# A nanobody against an Lrp/AsnC family regulator

The target is an Lrp/AsnC family transcriptional regulator from Myxococcia, possibly a single domain of it.

Target sequence: MTGAYVLINCSAGKTAEVVRALRRQGLREVRAVAGIYDIVAYVEARTPSQIGDLVVRKIQSLDGIERTMTMVSVRL

Starting nanobody, numbered sequentially along the chain: QVQLQESGGGLVQPGGSLRLSCAASGDSFSRYNVGWYRQAPGHQRELVAVKTTKGVEYYTESVKGRFTISRDNARKMVYLQMNSLKPEDTAVYYCNAYKLPGLDDDDDDEDYWGQGTQVTVSS

Co-folded model of the target and the binder:
């Protein structure tokens, strides 16, 4: 399993709606945050390629999202 | 409902090029994100490229710089230009169109697939 943190910026006033939409997409760990990003999500998939699939299809394809940054977890 | 039909697959030597086409039919094609997936024997189907309705493009790492997705909404076409082909690119390639519900909408996702076109890169 590969994990990743996805940092998300939303259109003005859309953060709560985007959190709800992400949860409807099945993302179990989604949090609104204060800072230069609006939302942090944690996602898992079998491969790094499947992380990319998930991010583009379930996150970047939603209305209300301006940009994302994906940080793939590493084992130490 | 959207129907998709791929064409342009075939046999090509390593280093060669192919252009895949996907003809869409059905209403409101321009409202769908489009993509290409591929599946090699014994492997799971994997994402190759996506172009969202907002124009964001995504490519899986192994094809970046070699493949280009494009679309023509007026003709309801999706394309995949494949350059510098490698044996590892051998697979059945599937055209995909999908749409997420709006933010306030509880409807299900829409997800449509073509039948696939075979690409073989043979040494």
């Amino acid at each position: 399993m590969t994990g990743a943190y996805v940092l998300i910026n939303c259109s003005a006033g859309k953060t709560a709606e985007v959190v709800r939409a992400l949860r409807r997409q099945g993302l179990r760990e989604v949090r609104a945050v204060a800072g230069i990003y609006d939302i942090v999500a944690y996602v898992e998939a079998r491969t790094p390629s499947q992380i990319g699939d998930l991010v583009v299809r379930k996150i970047q394809s939603l209305d209300g999202i301006e940009r994302t940054m994906t940080m793939v977890s590493v084992r130490l | 409902q959207v129907q998709l039909q791929e064409s342009g697959g075939g046999l090509v030597q390593p280093g060669g090029s192919l252009r895949l086409s996907c003809a869409a039919s059905g209403d409101s094609f321009s409202r769908y994100n489009v993509g290409w997936y591929r599946q090699a024997p014994g492997h799971q189907r994997e994402l190759v490229a996506v172009k969202t309705t907002k124009g964001v493009e995504y490519y899986t790492e192994s094809v970046k710089g070699r493949f280009t997705i494009s679309r023509d909404n007026a003709r309801k076409m999706v394309y995949l230009q494949m350059n510098s082909l490698k044996p590892e690119d051998t697979a059945v390639y599937y055209c995909n169109a999908y749409k997420l519900p709006g933010l306030d909408d509880d409807d299900d996702d829409e997800d449509y697939w073509g039948q696939g076109t075979q690409v073989t890169v043979s040494s």

Every structure and effect here comes from computation, and none has been confirmed by experiment.

## CDR2 and CDR3 along the target's helices

Q: Does Y58→W + L100→Y gain or lose predicted affinity compared with the starting design, our first incumbent?

A: It loses a great deal. In the incumbent, the binder's Y58 in CDR2 rests on target G52 and V56, while its L100 in CDR3 lies against target Q25, K58, S61 and L62. The candidate cannot be placed reliably on the target. Both side chains grow, so crowding at either site is plausible.

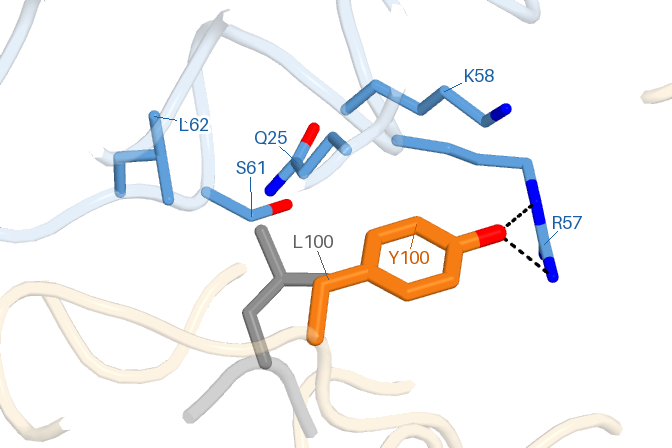
L100→Y beside target Q25, K58, S61 and L62, with the old side chain gray, the new one orange and the target's residues blue. In every panel, a dashed line is a polar contact in that particular model; only those that persist from model to model count as bonds in the text.

Q: Should we consider V56→N + N96→E a predicted downgrade from the incumbent?

A: Yes, a steep one. The binder's V56 only grazes target Q60, but its N96 hydrogen-bonds to target R57. Glutamate might seem a natural partner for arginine, yet no dependable complex emerges. The longer side chain may not fit, although the other change could also be responsible.

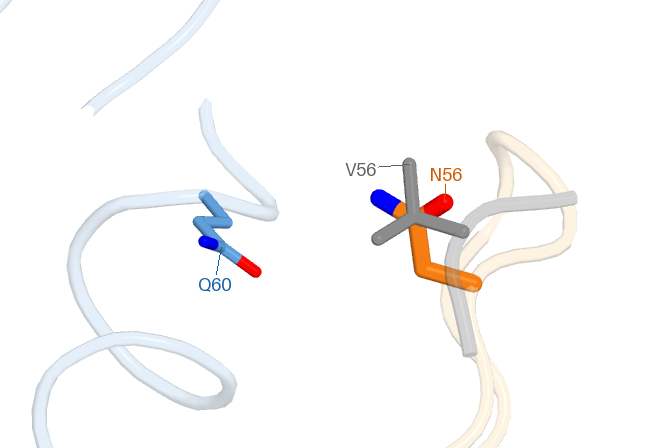
V56→N near target Q60.

Q: Is Y98→A + D109→N expected to make the binder stickier?

A: No, far less sticky. The binder's Y98 lies against target R57 and hydrogen-bonds to S61, whereas its D109 just brushes target Q25. Alanine has neither ring nor hydroxyl, which makes it the likelier reason that the model finds no convincing arrangement.

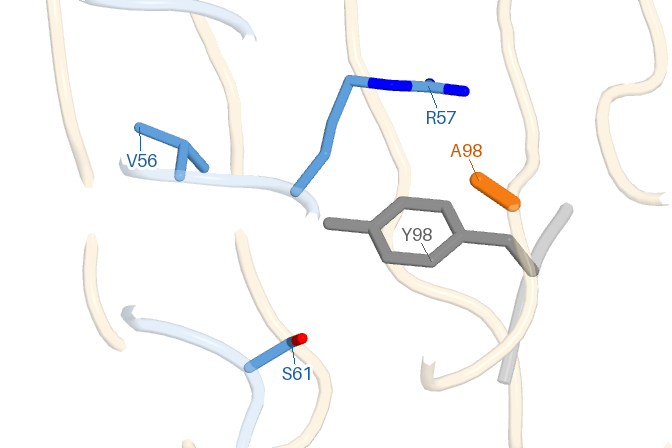
Y98→A with target V56, R57 and S61.

Q: How does Y98→D + L103→Q rate in the model: helps, hurts or neutral?

A: It hurts badly. The binder's L103 nestles against target E17, V18 and D63, and its backbone hydrogen-bonds to target R24. The candidate makes this leucine polar while removing the ring at 98. Either could cost useful packing, and its position on the target becomes uncertain.

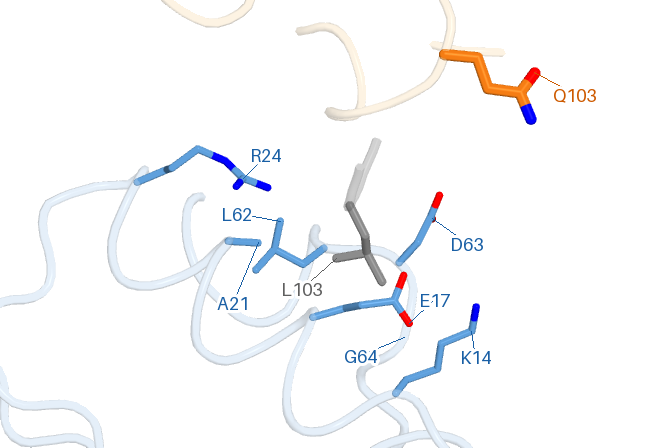
L103→Q, laid onto the earlier design's pose, near target E17, R24 and D63.

Q: Is Y98→W + D105→S predicted to strengthen or weaken binding?

A: Neither; predicted binding stays about the same, and the incumbent stands. Like tyrosine, the binder's W98 covers target R57 and hydrogen-bonds to S61, so a ring with a polar group seems to suit this spot. Binder position 105 skims target R24 before and after. Elsewhere, the binder's K54 loses its hydrogen bond to the backbone of target Q60.

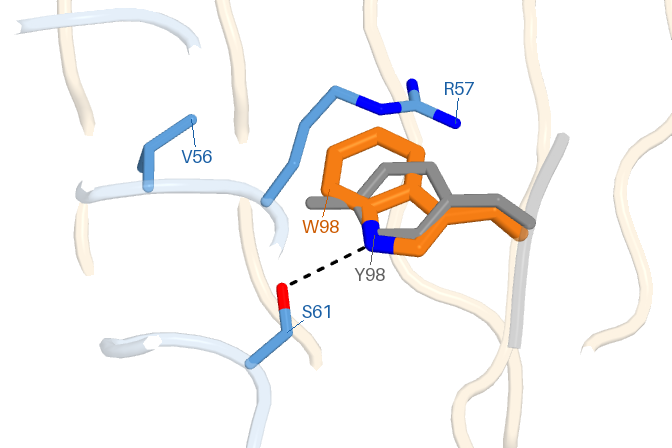
Y98→W with target V56, R57 and S61.

Q: Does Y58→F + Y98→I gain or lose computed affinity?

A: It loses heavily, with no trustworthy complex to inspect. Phenylalanine preserves the ring that meets target G52 and V56. Isoleucine, however, offers neither a flat face for target R57 nor a hydrogen bond for S61. That makes binder position 98 the stronger suspect, without clearing 58.

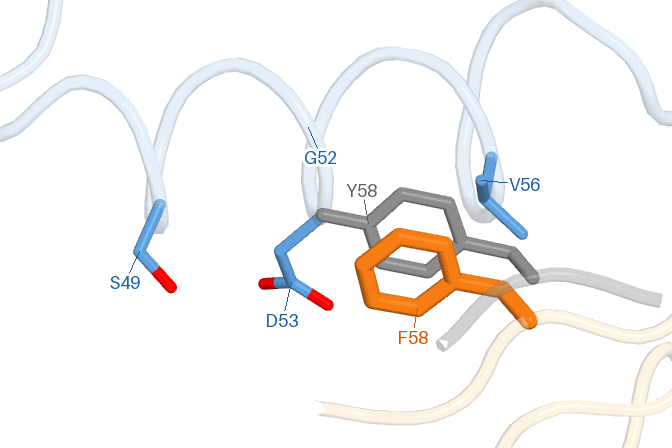
Y58→F near target G52, D53 and V56.

Q: Would Y98→W + G102→Y be a downgrade, according to the prediction?

A: Yes, a severe one. The binder's G102 lies at the fringe of target R24, and the candidate has no reliable placement. Since W98 is tolerated alongside S105, suspicion falls on Y102. Glycine permits backbone shapes that tyrosine resists, and CDR3 may need one here.

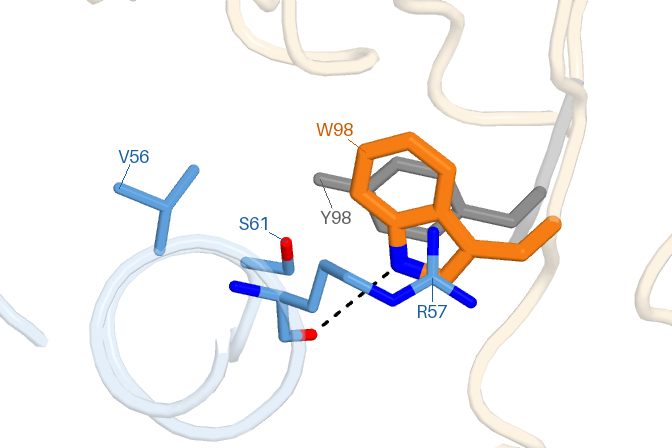
Y98→W beside target V56, R57 and S61.

Q: Does Y58→S + L103→Y make the modelled binder stickier?

A: No, much less sticky. Serine removes the binder's ring from target G52 and V56, while tyrosine puts a bulky ring where leucine meets target E17, V18 and D63. One site may be underfilled and the other overfilled, but without a credible complex we cannot separate them.

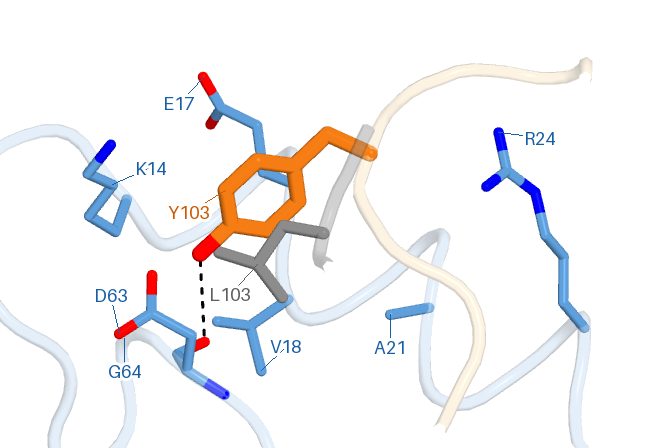
L103→Y among target E17, V18, R24 and D63.

Q: What is the computed verdict on L100→W + L103→W: helps, hurts or neutral?

A: It hurts greatly. Both binder leucines already lie against the target, L100 by S61 and L62, and L103 by V18 and D63. With tryptophans there, the model cannot settle on a binding position. Extra hydrophobic surface is useful only where there is room, and room may be lacking.

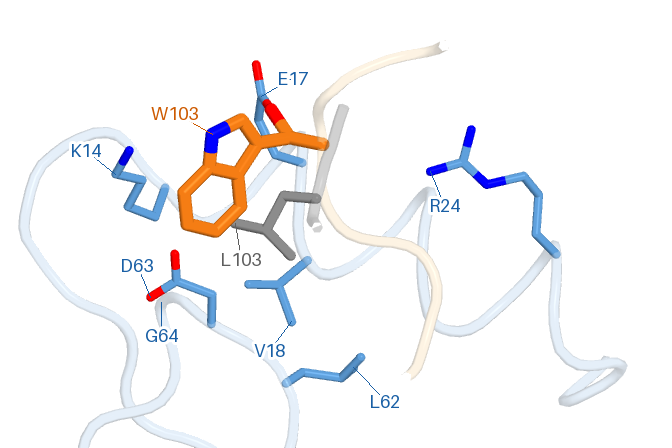
L103→W among target E17, V18, L62 and D63.

## Around the target's V56, R57 and Q60

Q: Is T52→M + D105→S predicted to strengthen or weaken binding?

A: It is predicted to strengthen it, and both changes pass into the new incumbent. The binder's T52 scarcely reaches target V56 and S61, whereas the longer, flexible methionine packs against target V56 and Q60. The binder's L47 also gains contact with target V56 and its L103 with L62, though its Y58 leaves G52. Since S105 still only skims target R24, methionine is the likelier source of the gain, but it is never tested alone.

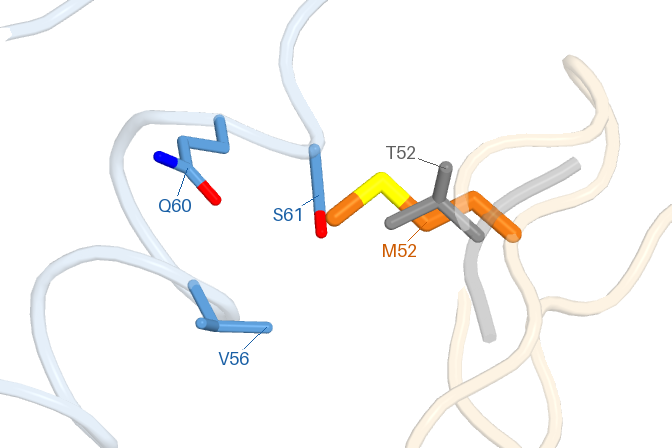
T52→M with target V56, Q60 and S61.

Q: Does N96→R + D104→L gain or lose predicted affinity against this incumbent?

A: It loses a lot, and no dependable complex forms. Arginine replaces the binder's hydrogen-bond partner for target R57 with a long side chain of like charge, while D104 makes only glancing contact with target E17 and R24. Candidates with either charge at 96 have now fared poorly, perhaps because the site prefers something small and neutral, though each carries a second change.

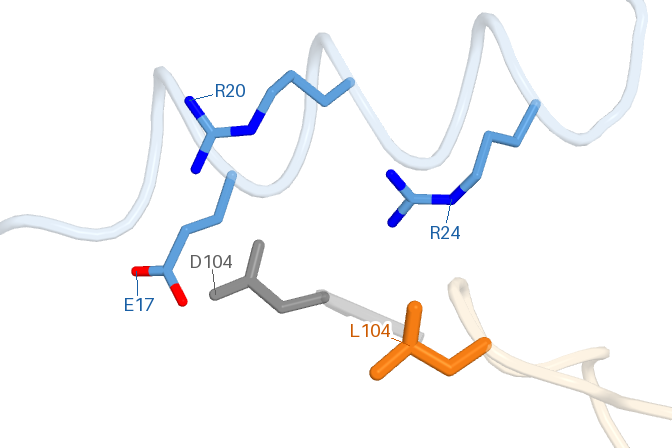
D104→L, laid onto the earlier design's pose, near target E17, R20 and R24.

Q: Should L103→Y + D111→G count as a predicted downgrade?

A: Yes, a large one. The binder's D111 forms a salt bridge with target R57, which glycine cannot do, and tyrosine again replaces the leucine against target V18 and its neighbours. Either change could explain why the candidate's placement is unreliable.

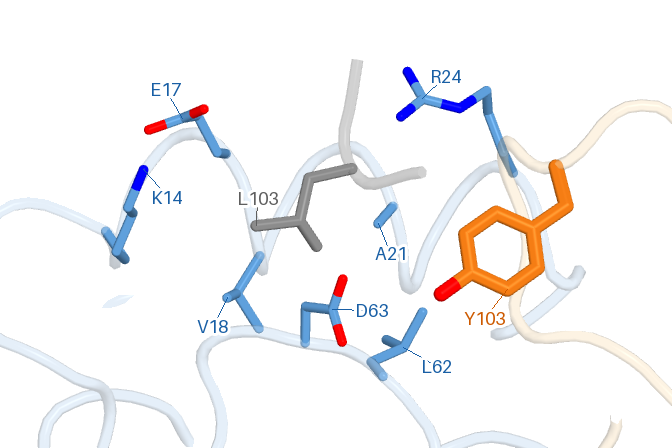
L103→Y, laid onto the earlier design's pose, near target V18, L62 and D63.

Q: Is the binder expected to be stickier with L100→Q + D111→Y?

A: No, far less sticky. Glutamine puts a polar group where the binder's leucine meets target L62, and tyrosine removes the negative charge facing target R57. No convincing complex results, so we cannot tell which loss matters more.

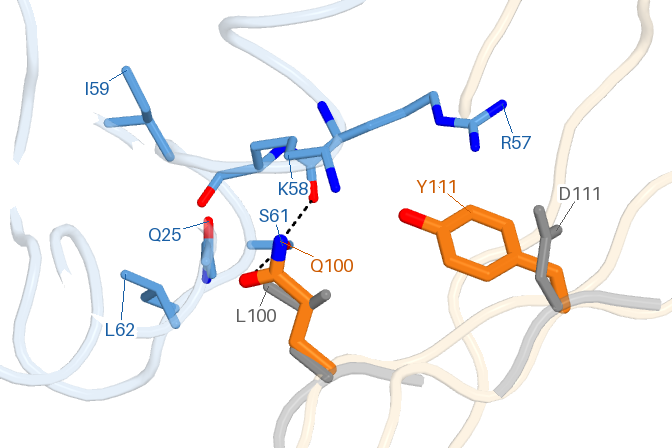
L100→Q + D111→Y with target Q25, R57, S61 and L62.

## The target's 60–66 stretch and the binder's loops

Q: How does the model rate E57→D + L100→P: helps, hurts or neutral?

A: It helps, and this candidate becomes the incumbent. Binder position 57 has no consistent target contact either way. The binder's P100 keeps target S61 and L62 but gives up Q25 and K58, and its L103 leaves L62. Meanwhile, the binder's N33 in CDR1 takes over the hydrogen bond to target S61 from Y98, which now bonds to the backbone of target R57. Compact, rigid proline may favor this arrangement, though D57 could contribute indirectly.

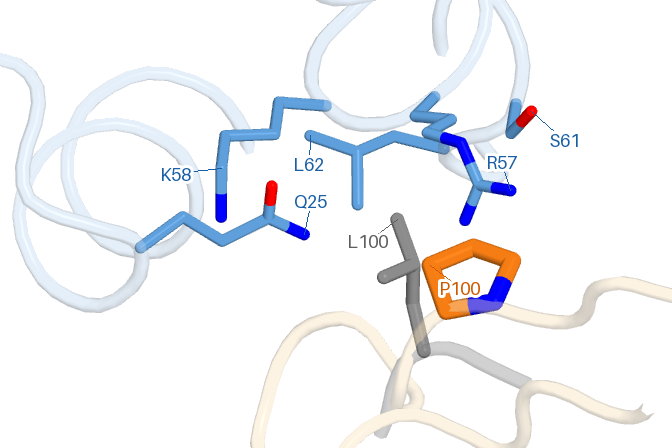
L100→P near target Q25, K58, S61 and L62.

Q: Is L103→V + D111→E predicted to strengthen or weaken binding?

A: It is predicted to weaken it sharply, leaving no reliable placement. Both changes look conservative, but valine has less reach toward target V18 and D63, and glutamate shifts the charge that pairs with target R57. At one or both binder sites, length and shape seem to matter as well as chemical class.

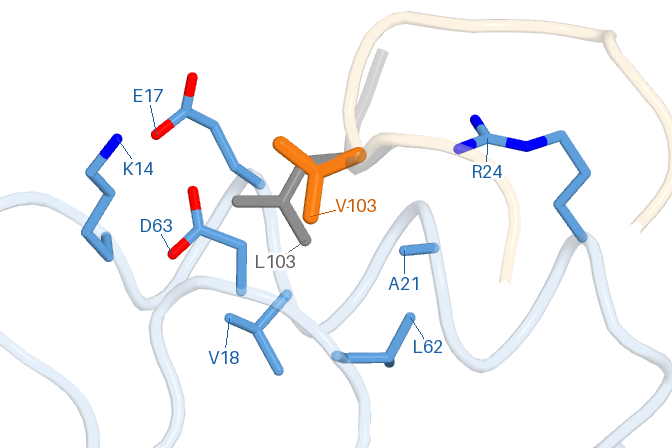
L103→V near target V18, R24 and D63.

Q: Does G55→L + V56→R gain or lose affinity in the model?

A: It gains, and both changes are carried forward. Neither old binder residue holds a steady contact in the incumbent. The new L55 lies against target Q60 and E66, presumably along their nonpolar carbons, and the binder's K54 gains a salt bridge to target D63. The binder's R56 finds no lasting partner, so the contacts point toward leucine without proving it.

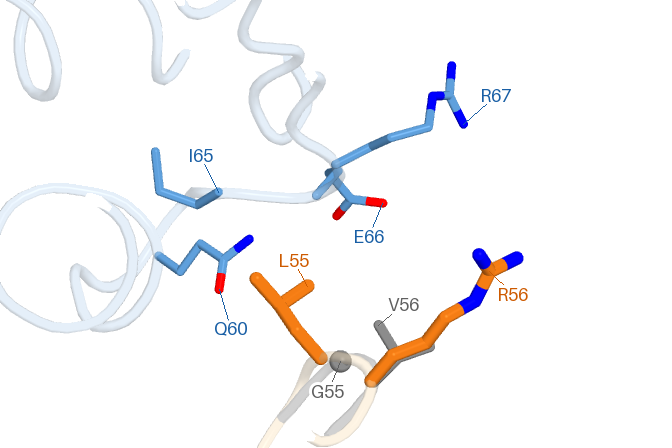
G55→L + V56→R beside target Q60, I65, E66 and R67.

Q: Would L55→G + P100→L be a predicted downgrade?

A: Yes, and the incumbent stays. At binder position 55, glycine gives up target Q60 and E66. Leucine at 100 recovers target Q25 and K58, and hydrogen bonds form from the binder's Y98 to target S61 and from its D109 to Q25. However, the binder's N33 loses target S61, its L47 loses V56, and its Y58 loses G52. Since D57 and R56 remain, the result supports L55 and P100 as a pair.

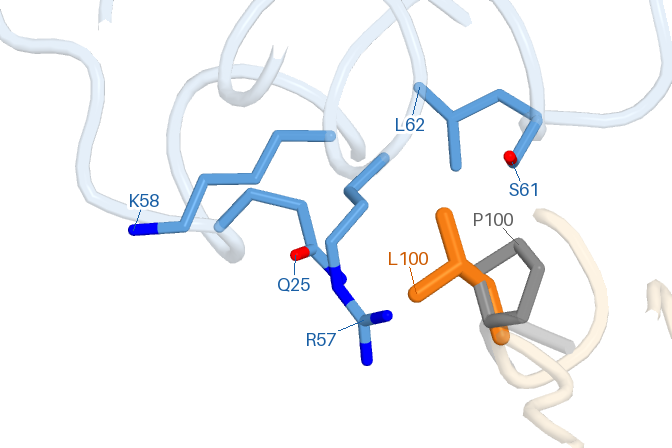
P100→L near target Q25, K58, S61 and L62.

Q: Does R31→K + T53→V make the binder stickier in the prediction?

A: No, about equally sticky, so neither change is kept. Binder positions 31 in CDR1 and 53 in CDR2 make no persistent target contact before or after, which fits the lack of effect.

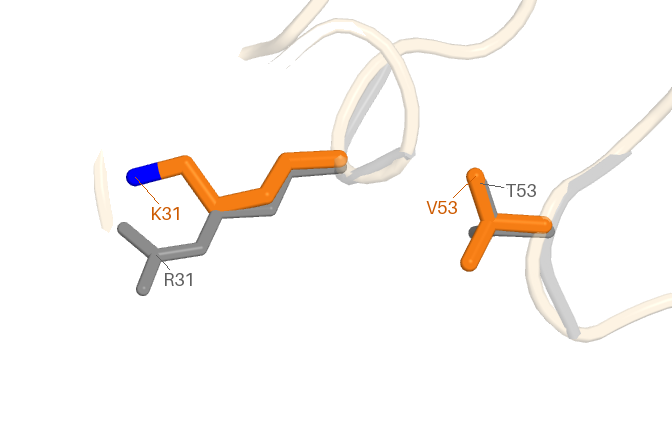
R31→K + T53→V, with no target residue close enough to be drawn.

## What the target wants

The best design overall carries T52→M + G55→L + V56→R + E57→D + L100→P + D105→S. It is predicted to bind far better than the start, with a confidently modelled interface.

Final sequence: QVQLQESGGGLVQPGGSLRLSCAASGDSFSRYNVGWYRQAPGHQRELVAVKMTKLRDYYTESVKGRFTISRDNARKMVYLQMNSLKPEDTAVYYCNAYKPPGLDSDDDDEDYWGQGTQVTVSS

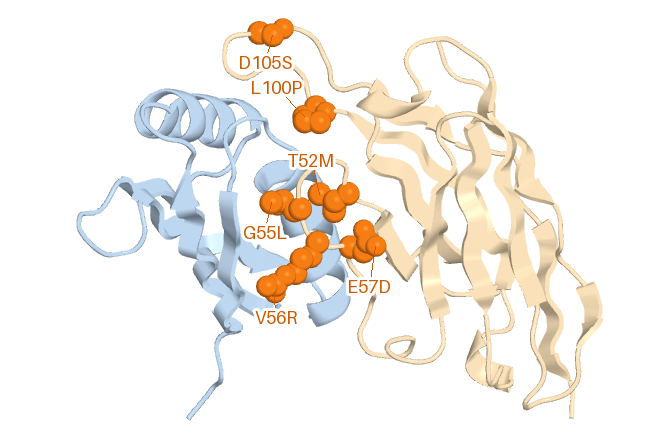
The whole final complex, with the target pale blue, the binder pale orange and side chains that differ from the start as orange spheres.

The predictions favor surrounding target R57 with polar partners and a ring: the binder's Y37 and N96 for hydrogen bonds, D111 for a salt bridge, and Y98 for packing, with tryptophan tolerated there in one pairing. Target V56 takes nonpolar cover from the binder's L47, V50, M52 and Y58, and the binder's L55 extends that cover over target Q60 and E66.

At target S61 and L62, the models favor a compact proline at binder position 100, with the binder's N33 bonding to S61. They retain leucine at 103 against target V18, and salt bridges from the binder's K54 to target D63 and from its D104 to target R20.

The predictions argue against large rings at binder positions 100, 102 and 103, a nonaromatic residue at 98, a charge at 96, and replacing Y58, L103 or D111. Because every candidate pairs two changes, each warning is an inference. Overall, they favor preserving the contacts around target R57 while adding nonpolar reach from CDR2 toward target V56, Q60 and E66.